The target is a nucleoside 2-deoxyribosyltransferase from Candidatus Saccharibacteria, an enzyme family that moves deoxyribose between nucleobases. The sequence shown may be one domain of it. The binder is a nanobody of 125 residues, and numbering is sequential along each chain.

Target: MKILVSASMRHADKFAALQELLEAAGYQATMPQTEERLTKRQYIDEHMSRLQDSNALLLANFDDERGDGYIGASCFFEAGWAFALGKPVYALRPIDAKSPFAEDLMAIDCTVINGDMSKIKGGIDE

Starting design: EVQLQASGGGFVQPGGSLRLSCAASGYTLSRYAIGWFRQAPGKEREFVSAIIGNREVDTYYADSVKGRFTISRDNSKNTVYLQMNSLRAEDTATYYCAPNVLFTGLDKVEYYPYWGQGTQVTVSS

A model of the two together, with the target as the first chain:
């Protein structure tokens, strides 16, 4: 089972532990990476291809100075694409109810896992 | 499945000392925040101590153990320690260590989804 992880690169120092936990749970994890800058459209196309090849999207919305469980516009955009492709969306942390994206993420049944990778398996297939 | 193994428990008299160890095979503990919790019979699991990073300012303690317990990390041995001094009867419990990938809620049991075997600490005359 393949999981695409969507996260701000400001949390890159946490990606190795997250990947290790996902792989220990039996998933293949695709983590965000810093790459040579493509055009914005090329970057979006590449990312959408990775999402199509994945079974689920995990929003790694670590708490930071912008807020608890912060979801940026790029992560929200990806959640919309995952929903359109019929792929489940998970979030690491609860989404702040004051977020402009909270209502939509709740409506597409975004599942909060709070670091428990087994909730991804329980939400898709055992 | 990530399960950290606590060890080093035993029987000790009041005022005594023990050092607990927290280890796992195949995982790099320095990538995680690590929390110590304890559970006495008939009680809920409670927070004892946590370490986020490699510095002393990155350590946290429950009020009941401050000044008596010290958490530390030895990355060369891939091990986290809990040094327990001036032990009291109320410290009697099973002690557990667990990883926190969230780097928040360090004192909250619900933020630690993975639990291994604990180690028994018994403080008695």
């Amino acid at each position: 089972m393949k999981i695409l992880v969507s996260a701000s690169m400001r949390h890159a120092d946490k990606f190795a532990a997250l990947q290790e936990l996902l792989e220990a749970a039996g998933y293949q994890a695709t983590m965000p990476q810093t790459e040579e800058r493509l055009t914005k459209r090329q970057y979006i196309d590449e990312h959408m291809s990775r999402l199509q090849d994945s079974n689920a999207l995990l929003l790694a919305n670590f708490d930071d100075e912008r807020g608890d469980g912060y979801i940026g516009a790029s992560c929200f955009f990806e959640a919309g694409w995952a929903f359109a492709l019929g792929k489940p969306v998970y979030a690491l942390r609860p989404i702040d109810a004051k977020s402009p994206f909270a209502e939509d993420l709740m409506a597409i049944d975004c599942t909060v896992i709070n670091g428990d990778m087994s909730k991804i398996k329980g939400g898709i297939d055992e | 499945e990530v399960q950290l193994q606590a060890s080093g428990g035993g029987f000790v008299q009041p005022g005594g000392s023990l050092r607990l160890s927290c280890a796992a095979s195949g995982y790099t503990l320095s990538r995680y925040a690590i929390g110590w919790f304890r559970q006495a019979p008939g009680k809920e699991r409670e927070f004892v101590s946590a370490i986020i990073g490699n510095r002393e300012v990155d350590t946290y303690y429950a009020d009941s153990v401050k000044g008596r317990f010290t958490i530390s990390r030895d990355n060369s041995k891939n091990t986290v320690y809990l040094q327990m001094n001036s032990l009291r009867a109320e410290d009697t419990a099973t002690y557990y260590c667990a990883p926190n990938v969230l780097f928040t809620g360090l004192d909250k049991v619900e933020y630690y989804p993975y639990w291994g075997q604990g180690t028994q600490v018994t403080v008695s005359s």

The starting design sits on a helical stretch of the target and the loops beside it, using mainly its first and third binding loops, CDR1 and CDR3. In CDR1, Tyr27, Arg31 and Tyr32 lie along the target's helix residues Ala16, Ala17, Glu20, Leu21 and Ala24. In CDR3, Val101 rests on the target's Ala17 and Leu21, Leu102 on its Leu92, Arg93, Asn114 and Gly115, and Phe103 on its Lys14. Thr104 and Tyr111 lie against the target's Arg93, Pro113 against its Asp116, and Tyr114 against its Leu21. Framework residue Val2 also meets Leu21.

All effects described here are read from computer-predicted structures and judged at the binding interface; none has been measured. The baseline is the best design so far, and each candidate is built on it.

### Candidate 1: positions 32 and 114

The swaps are tyrosine 32 to asparagine in CDR1 and tyrosine 114 to tryptophan in CDR3. Tyr32 packs on the target's Ala17, Glu20 and Leu21 and hydrogen-bonds to Glu20. Tyr114 packs on the target's Leu21, and its side chain hydrogen-bonds to the backbone of Gly115 and Met117.

If the binder takes on both swaps, its engagement with the target will likely be badly impaired, so the baseline stays. The model gives no dependable placement for either new side chain. One plausible reason is that asparagine gives up an aromatic ring while tryptophan adds bulk and lacks tyrosine's hydroxyl.

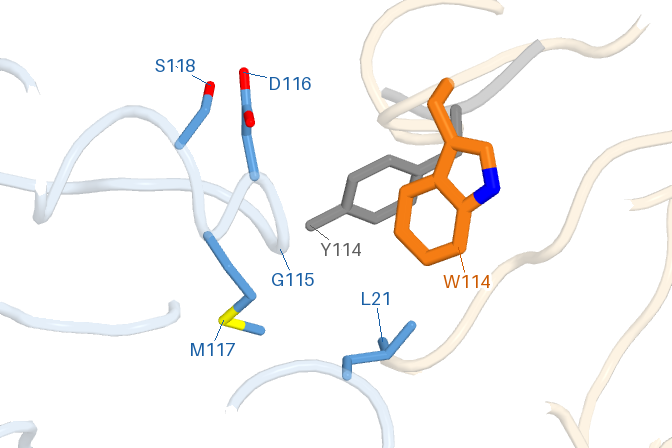
Tyrosine 114 to tryptophan, laid onto the earlier design's pose, with the old side chain gray, the new one orange and the target's Leu21, Gly115 and Met117 among the residues in blue. Only one of the repeated predictions is pictured each time, with dashes for its possible hydrogen bonds; the discussion ignores those that don't recur across predictions.

### Candidate 2: positions 102 and 113

Two CDR3 swaps come together: leucine 102 to asparagine and proline 113 to alanine. Leu102 packs on the target's Leu92, Arg93, Asn114 and Gly115, while Pro113 packs on its Asp116.

QC pass | mut leucine 102 to asparagine, proline 113 to alanine | predicted affinity flag: DOWN, by a wide margin. The baseline is unchanged. Neither new contact set can be read with confidence. Asparagine is polar where leucine was greasy, which may cost packing, but the share owed to alanine is unknown.

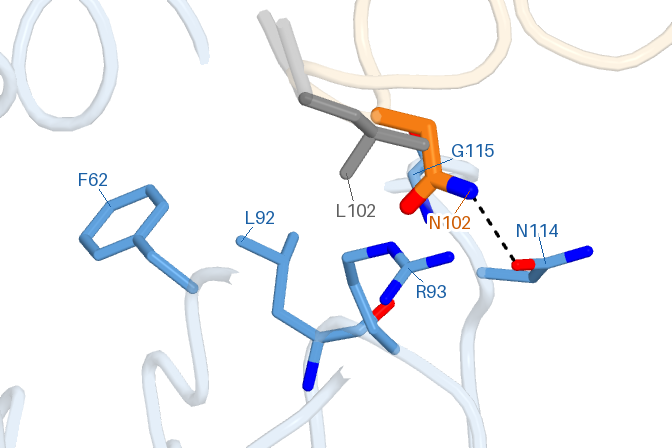
Leucine 102 to asparagine, with the target's Leu92, Arg93 and Asn114 among the residues drawn.

### Candidate 3: positions 26 and 111

Here glycine 26 to aspartate in CDR1 joins tyrosine 111 to glycine in CDR3. Gly26 only grazes the target's Glu20; Tyr111 packs on its Arg93.

My guess is that this pair weakens binding a great deal, and the baseline holds. No reliable new pose emerges. Aspartate brings a negative charge near the negative Glu20, and glycine has no side chain to cover Arg93; either could plausibly hurt.

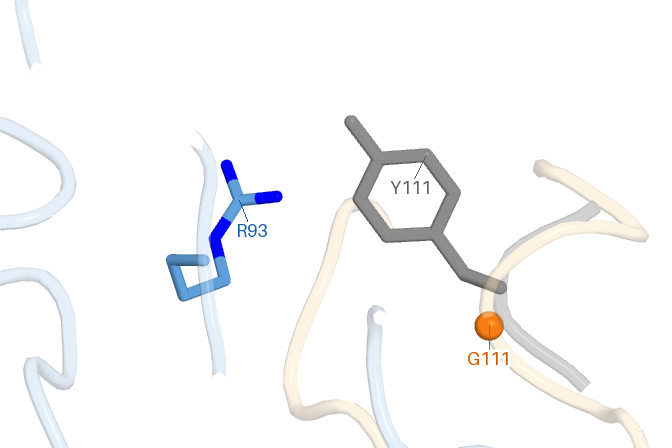
Tyrosine 111 to glycine, laid onto the earlier design's pose, with the target's Arg93 drawn.

### Candidate 4: positions 26 and 101

The swaps are glycine 26 to phenylalanine and valine 101 to leucine. Gly26 has its slight brush with the target's Glu20, and Val101, in CDR3, packs on the target's Ala17 and Leu21.

Predicted affinity for the target after both swaps: reduced, plainly though not drastically. The baseline stays. The new contacts are unresolved. Both side chains are larger than those they replace, so crowding is a reasonable suspicion, with no way to divide the blame.

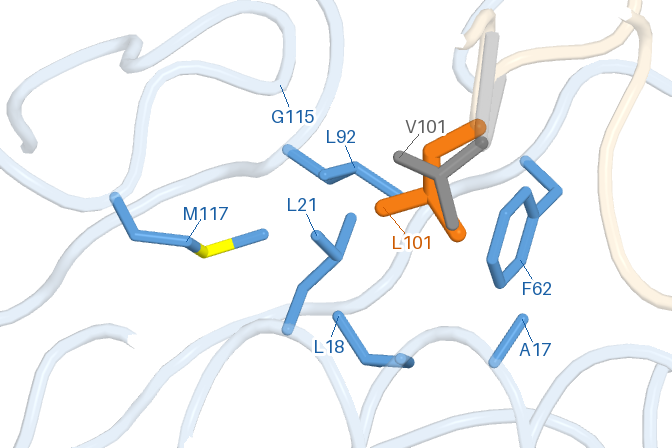
Valine 101 to leucine, with the target's Ala17, Leu21 and Phe62 among the residues drawn.

### Candidate 5: positions 111 and 114

Tyrosine 111 to lysine and tyrosine 114 to proline are both in CDR3. Tyr111 packs on the target's Arg93. Tyr114 packs on Leu21 and makes its side-chain hydrogen bonds to the backbone of Gly115 and Met117.

In terms of binding, this pair is predicted to be a large step backward from the baseline, which is kept. The modelled contacts are too uncertain to list. Lysine places positive charge near the positive Arg93, and proline cannot replace tyrosine's hydroxyl, so both are likely suspects.

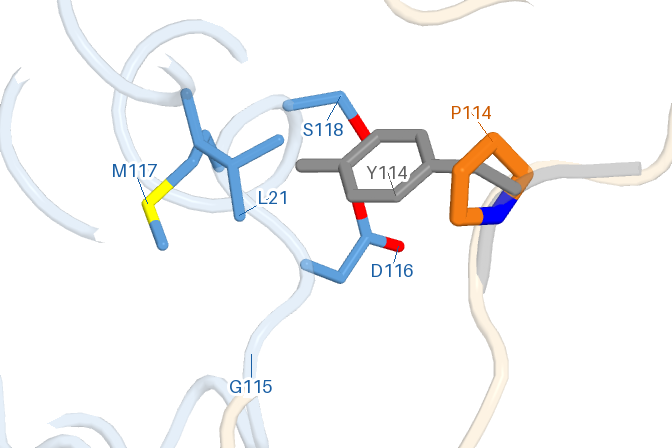
Tyrosine 114 to proline, laid onto the earlier design's pose, with the target's Leu21, Gly115 and Met117 among the residues drawn.

### Candidate 6: positions 101 and 113

Valine 101 to isoleucine is paired with proline 113 to lysine. Val101 packs on the target's Ala17 and Leu21, and Pro113 on its Asp116.

Entry note: this variant is predicted to bind the target much less tightly than the baseline, which remains in place. Again there is no trustworthy view of the new side chains. Lysine's positive charge might be expected to suit the negative Asp116, but any such attraction evidently does not rescue the pair in the prediction.

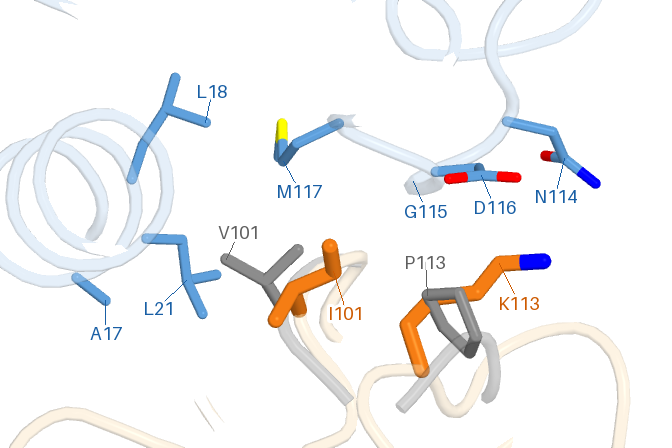
Valine 101 to isoleucine and proline 113 to lysine, with the target's Ala17, Leu21 and Asp116 among the residues drawn.

### Candidate 7: positions 31 and 103

The swaps are arginine 31 to lysine in CDR1 and phenylalanine 103 to glutamine in CDR3. Arg31 packs on the target's Ala16 and Ala17 and forms a salt bridge with Glu20; Phe103 packs on its Lys14.

If the binder takes on both, its engagement with the target will likely be impaired, by a clear but not extreme amount. The baseline stays. The new positions are not well defined. Lysine keeps the positive charge, so the loss of phenylalanine's aromatic surface may matter more, though the pair cannot settle it.

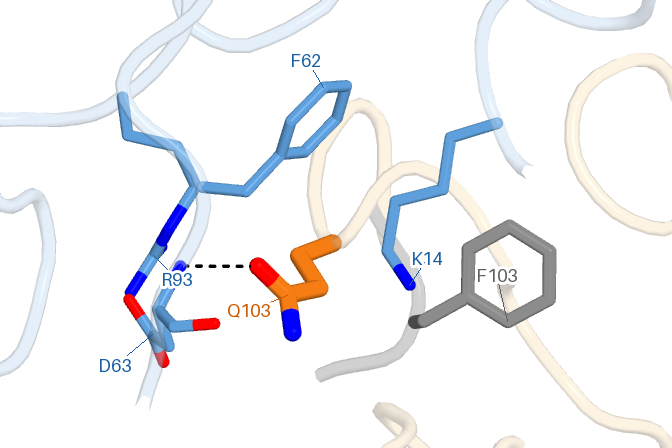
Phenylalanine 103 to glutamine, with the target's Lys14, Phe62, Asp63 and Arg93 drawn.

### Candidate 8: positions 31 and 101

Arginine 31 to histidine comes with valine 101 to alanine. Arg31 packs on the target's Ala16 and Ala17 and has its salt bridge with Glu20. Val101 packs on Ala17 and Leu21.

QC pass | mut arginine 31 to histidine, valine 101 to alanine | predicted affinity flag: UP, by a wide margin. This becomes the new baseline. His31 still packs on Ala16 and Ala17 and now hydrogen-bonds to Glu20, while Ala101 only skims Ala17, Leu21 and Phe62. Less bulk at 101 may suit this surface, but the gain belongs to the pair.

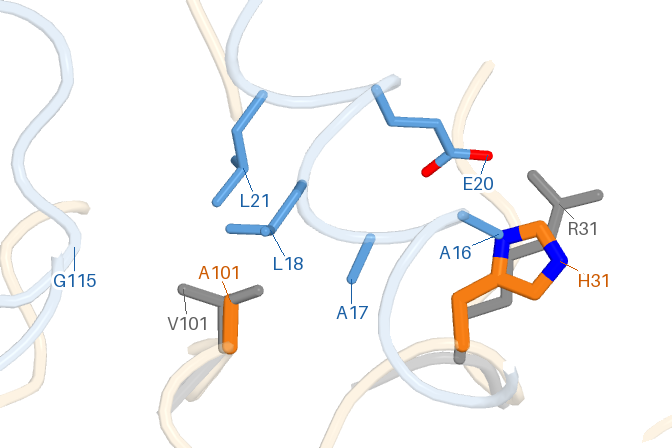
Arginine 31 to histidine and valine 101 to alanine, with the target's Ala16, Ala17, Glu20 and Leu21 among the residues drawn.

### Candidate 9: positions 32 and 114

The swaps are tyrosine 32 to leucine and tyrosine 114 to phenylalanine. Tyr32 packs on the target's Ala17, Glu20 and Leu21 with a hydrogen bond to Glu20. Tyr114 packs on Leu21 and hydrogen-bonds to the backbone of Gly115 and Met117.

My guess is that the pair weakens binding severely, so the baseline is retained. No firm pose is available. Phenylalanine keeps the ring at 114 but lacks the hydroxyl, and leucine lacks both at 32; the lost polar contacts are a likely cause.

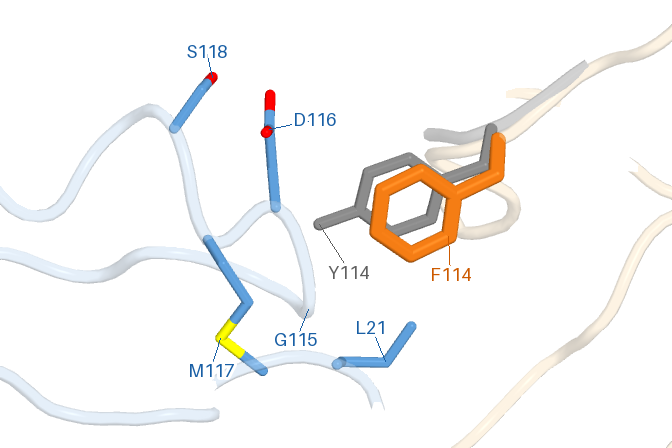
Tyrosine 114 to phenylalanine, laid onto the earlier design's pose, with the target's Leu21, Gly115 and Met117 among the residues drawn.

### Candidate 10: positions 111 and 113

Tyrosine 111 to serine is combined with proline 113 to arginine. In the current baseline Tyr111 makes only light contact with the target's Arg93 and Asn114, and Pro113 packs on Asp116.

Predicted affinity for the target after both swaps: greatly reduced. The baseline stays. Ser111 has no steady contact with the target. Arg113 packs on Gly115 and Asp116 and hydrogen-bonds to the backbone of Asn114, yet Tyr114 loses both its hydrogen bonds to the target's backbone. That loss may outweigh what arginine gains.

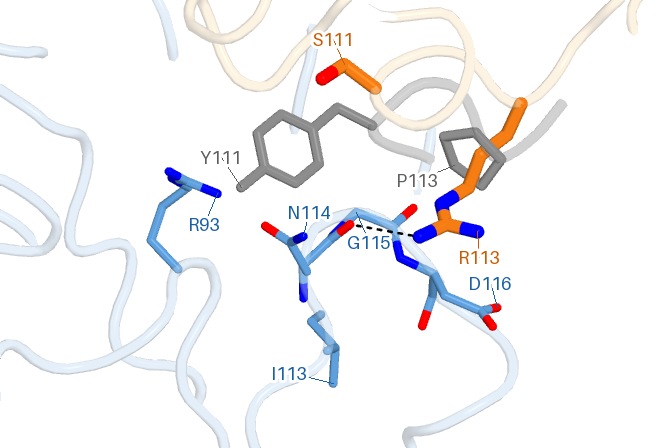
Proline 113 to arginine and tyrosine 111 to serine, with the target's Arg93, Asn114, Gly115 and Asp116 among the residues drawn.

### Candidate 11: positions 111 and 114

The swaps are tyrosine 111 to glutamate and tyrosine 114 to phenylalanine. Tyr111 lightly touches the target's Arg93 and Asn114; Tyr114 packs on Leu21 and hydrogen-bonds to the backbone of Gly115 and Met117.

In terms of binding, the pair is predicted to be a large step backward from the baseline, which stands. Glu111 gains a salt bridge with Arg93 and a hydrogen bond to Asn114. Phe114 still packs on Leu21 but makes neither backbone hydrogen bond. Elsewhere, Thr28 gains a hydrogen bond to Glu20, Pro113 packs on Gly115, and Tyr27 leaves Glu20. The missing hydroxyl at 114 may cost more than the new charge pairing returns.

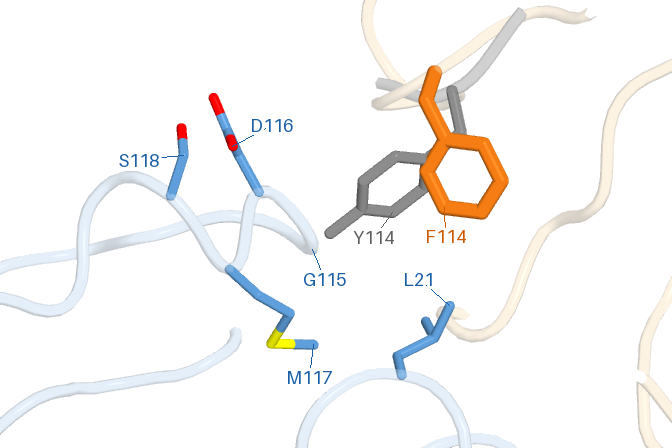
Tyrosine 114 to phenylalanine, with the target's Leu21, Gly115 and Met117 among the residues drawn.

### Candidate 12: positions 32 and 102

Tyrosine 32 to phenylalanine is paired with leucine 102 to arginine. Tyr32 packs on the target's Ala17, Glu20 and Leu21 and hydrogen-bonds to Glu20. Leu102 packs on Leu92, Arg93 and Asn114.

Entry note: this variant is predicted to bind the target far less tightly than the baseline, which is kept. The new contacts cannot be assigned. Arginine at 102 puts a positive charge beside the target's own Arg93, a plausible source of repulsion.

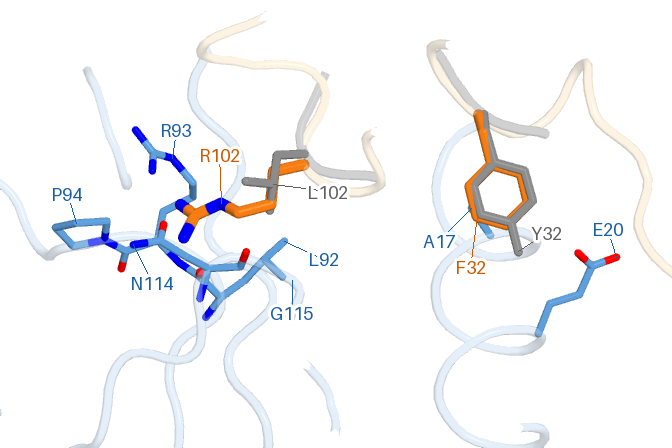
Leucine 102 to arginine and tyrosine 32 to phenylalanine, laid onto the earlier design's pose, with the target's Ala17, Glu20, Leu92 and Arg93 among the residues drawn.

### Candidate 13: positions 102 and 114

Leucine 102 to glutamine joins tyrosine 114 to isoleucine. Leu102 packs on the target's Leu92, Arg93 and Asn114; Tyr114 packs on Leu21 and bonds to the backbone of Gly115 and Met117.

If the binder takes on both, its engagement with the target will likely be heavily impaired. The baseline does not move. The model leaves the new arrangement unclear. Glutamine is polar where leucine was not, and isoleucine cannot hydrogen-bond through its side chain, so each swap mismatches what it replaces.

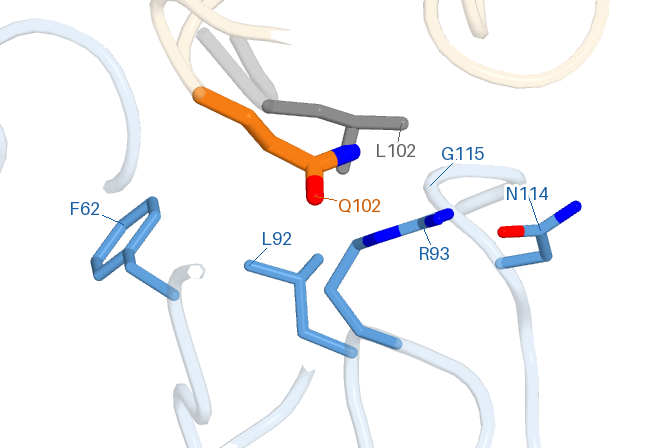
Leucine 102 to glutamine, with the target's Leu92, Arg93 and Asn114 among the residues drawn.

### Candidate 14: positions 102 and 114

The same two positions change again, with leucine 102 to methionine and tyrosine 114 to glycine. The old contacts are as before: Leu102 on the target's Leu92, Arg93 and Asn114, Tyr114 on Leu21 and the backbone of Gly115 and Met117.

QC pass | mut leucine 102 to methionine, tyrosine 114 to glycine | predicted affinity flag: DOWN, by a wide margin. The baseline remains. There is no settled pose. Methionine is still hydrophobic, so glycine's missing side chain is the easier loss to explain, but the two are not separated.

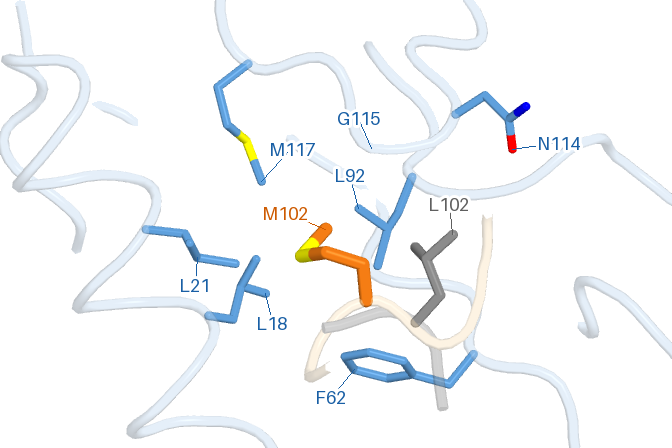
Leucine 102 to methionine, with the target's Leu21, Leu92 and Asn114 among the residues drawn.

### Candidate 15: positions 32 and 111

The swaps are tyrosine 32 to phenylalanine and tyrosine 111 to histidine. Tyr32 packs on the target's Ala17, Glu20 and Leu21 and hydrogen-bonds to Glu20; Tyr111 lightly touches Arg93 and Asn114.

My guess is that the pair strengthens binding by a clear margin, and it becomes the new baseline. Phe32 keeps all the packing but not the hydrogen bond, His111 touches the same two residues lightly, and Phe103 now also packs on Ala17. A less polar ring may suit the helix at 32, though histidine could share the credit.

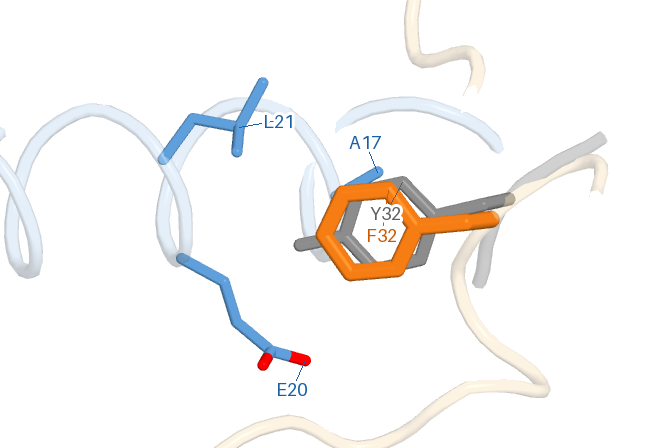
Tyrosine 32 to phenylalanine, with the target's Ala17, Glu20 and Leu21 drawn.

### Candidate 16: positions 32 and 114

Phenylalanine 32 to tyrosine, a return to the original residue, comes with tyrosine 114 to arginine. Phe32 packs on the target's Ala17, Glu20 and Leu21. Tyr114 packs on Leu21 and hydrogen-bonds to the backbone of Gly115 and Met117.

Predicted affinity for the target after both swaps: sharply reduced, leaving the baseline as it was. The new side chains have no dependable placement. Arginine can form hydrogen bonds but is charged and not aromatic, which may make it a poor stand-in for tyrosine.

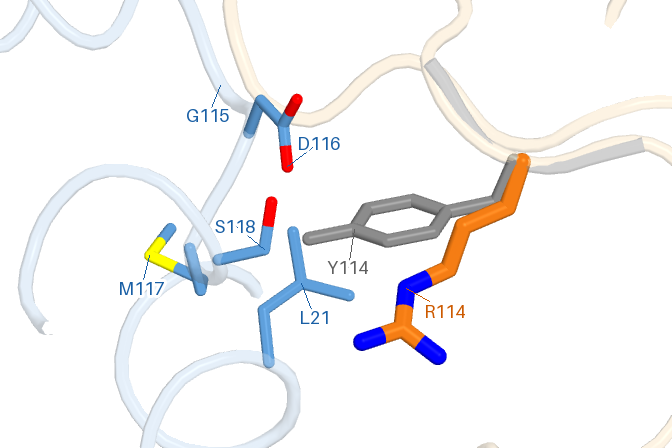
Tyrosine 114 to arginine, laid onto the earlier design's pose, with the target's Leu21, Gly115 and Met117 among the residues drawn.

### Candidate 17: positions 27 and 52

The swaps are tyrosine 27 to leucine in CDR1 and isoleucine 52 to serine in CDR2, the second binding loop. Tyr27 packs on the target's Ala24, while Ile52 has no steady contact with the target.

In terms of binding, the pair is predicted to be a clear improvement over the baseline and replaces it. Leu27 only grazes Glu20, and Ser52 still makes no steady contact. The contacts do not explain this gain.

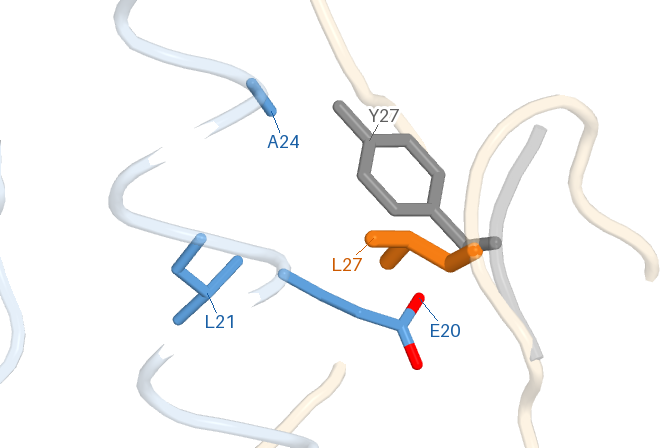
Tyrosine 27 to leucine, with the target's Glu20, Leu21 and Ala24 drawn.

### Candidate 18: positions 113 and 114

Proline 113 to isoleucine is combined with tyrosine 114 to leucine. Pro113 packs on the target's Asp116. Tyr114 packs on Leu21 and, in this baseline, hydrogen-bonds to the backbone of Met117 alone.

Entry note: this variant is predicted to bind the target less tightly than the baseline, by a plain margin, so the baseline stays. Ile113 moves its packing to Leu21, Leu114 barely meets Leu21, and Ala101 picks up packing there. The extra greasy contact may not make up for the lost hydrogen bond.

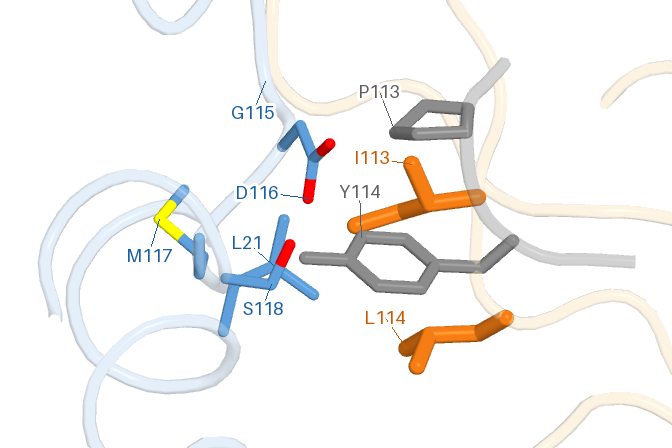
Tyrosine 114 to leucine and proline 113 to isoleucine, with the target's Leu21, Asp116 and Met117 among the residues drawn.

### The overall best

The best design is the one from candidate 17, carrying His31, Ala101, Phe32, His111, Leu27 and Ser52. It is predicted to be far better than the starting design, with a confidently modelled interface.

Final design: EVQLQASGGGFVQPGGSLRLSCAASGLTLSHFAIGWFRQAPGKEREFVSAISGNREVDTYYADSVKGRFTISRDNSKNTVYLQMNSLRAEDTATYYCAPNALFTGLDKVEHYPYWGQGTQVTVSS

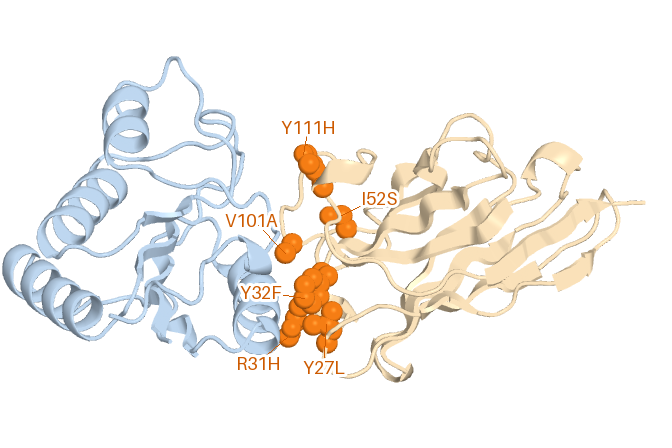
The whole final complex, with the target pale blue, the binder pale orange and the side chains that differ from the start shown as orange spheres.

### What this target wants from a binder

The predictions favor a tyrosine at 114, packed on the target's Leu21 and hydrogen-bonded to nearby backbone. Every replacement there falls, whether aromatic, greasy, charged or small. Each came with a second swap, but phenylalanine fails in two different pairings, which points to the hydroxyl.

Leucine at 102 looks similarly worth keeping against the target's Leu92, Arg93 and Asn114: polar, charged and even methionine replacements all sit in losing pairs. So do all four replacements of Pro113, including two positively charged ones near Asp116. Phe103, on Lys14 and Ala17, is best left aromatic, on the evidence of one losing pair. Thr104, which hydrogen-bonds to the target's Asp63, was never varied.

Along the target's helix, the predictions favor histidine at 31, which meets Ala16, Ala17 and Glu20, and a flat aromatic at 32. Phenylalanine at 32 appears in one losing pair and one winning pair, so its partner matters. At 101, small alanine appears in a gain while leucine and isoleucine appear in losses, so added bulk there is a risk.

At 111, histidine is the only replacement found in a gain; glycine, serine, lysine and glutamate all sit in losses, even though glutamate forms a salt bridge with Arg93. The benefit of Leu27 with Ser52 is predicted but unexplained. The broad lesson is to protect the packing and backbone hydrogen bonds first, and not to expect an added charge to pay for their loss.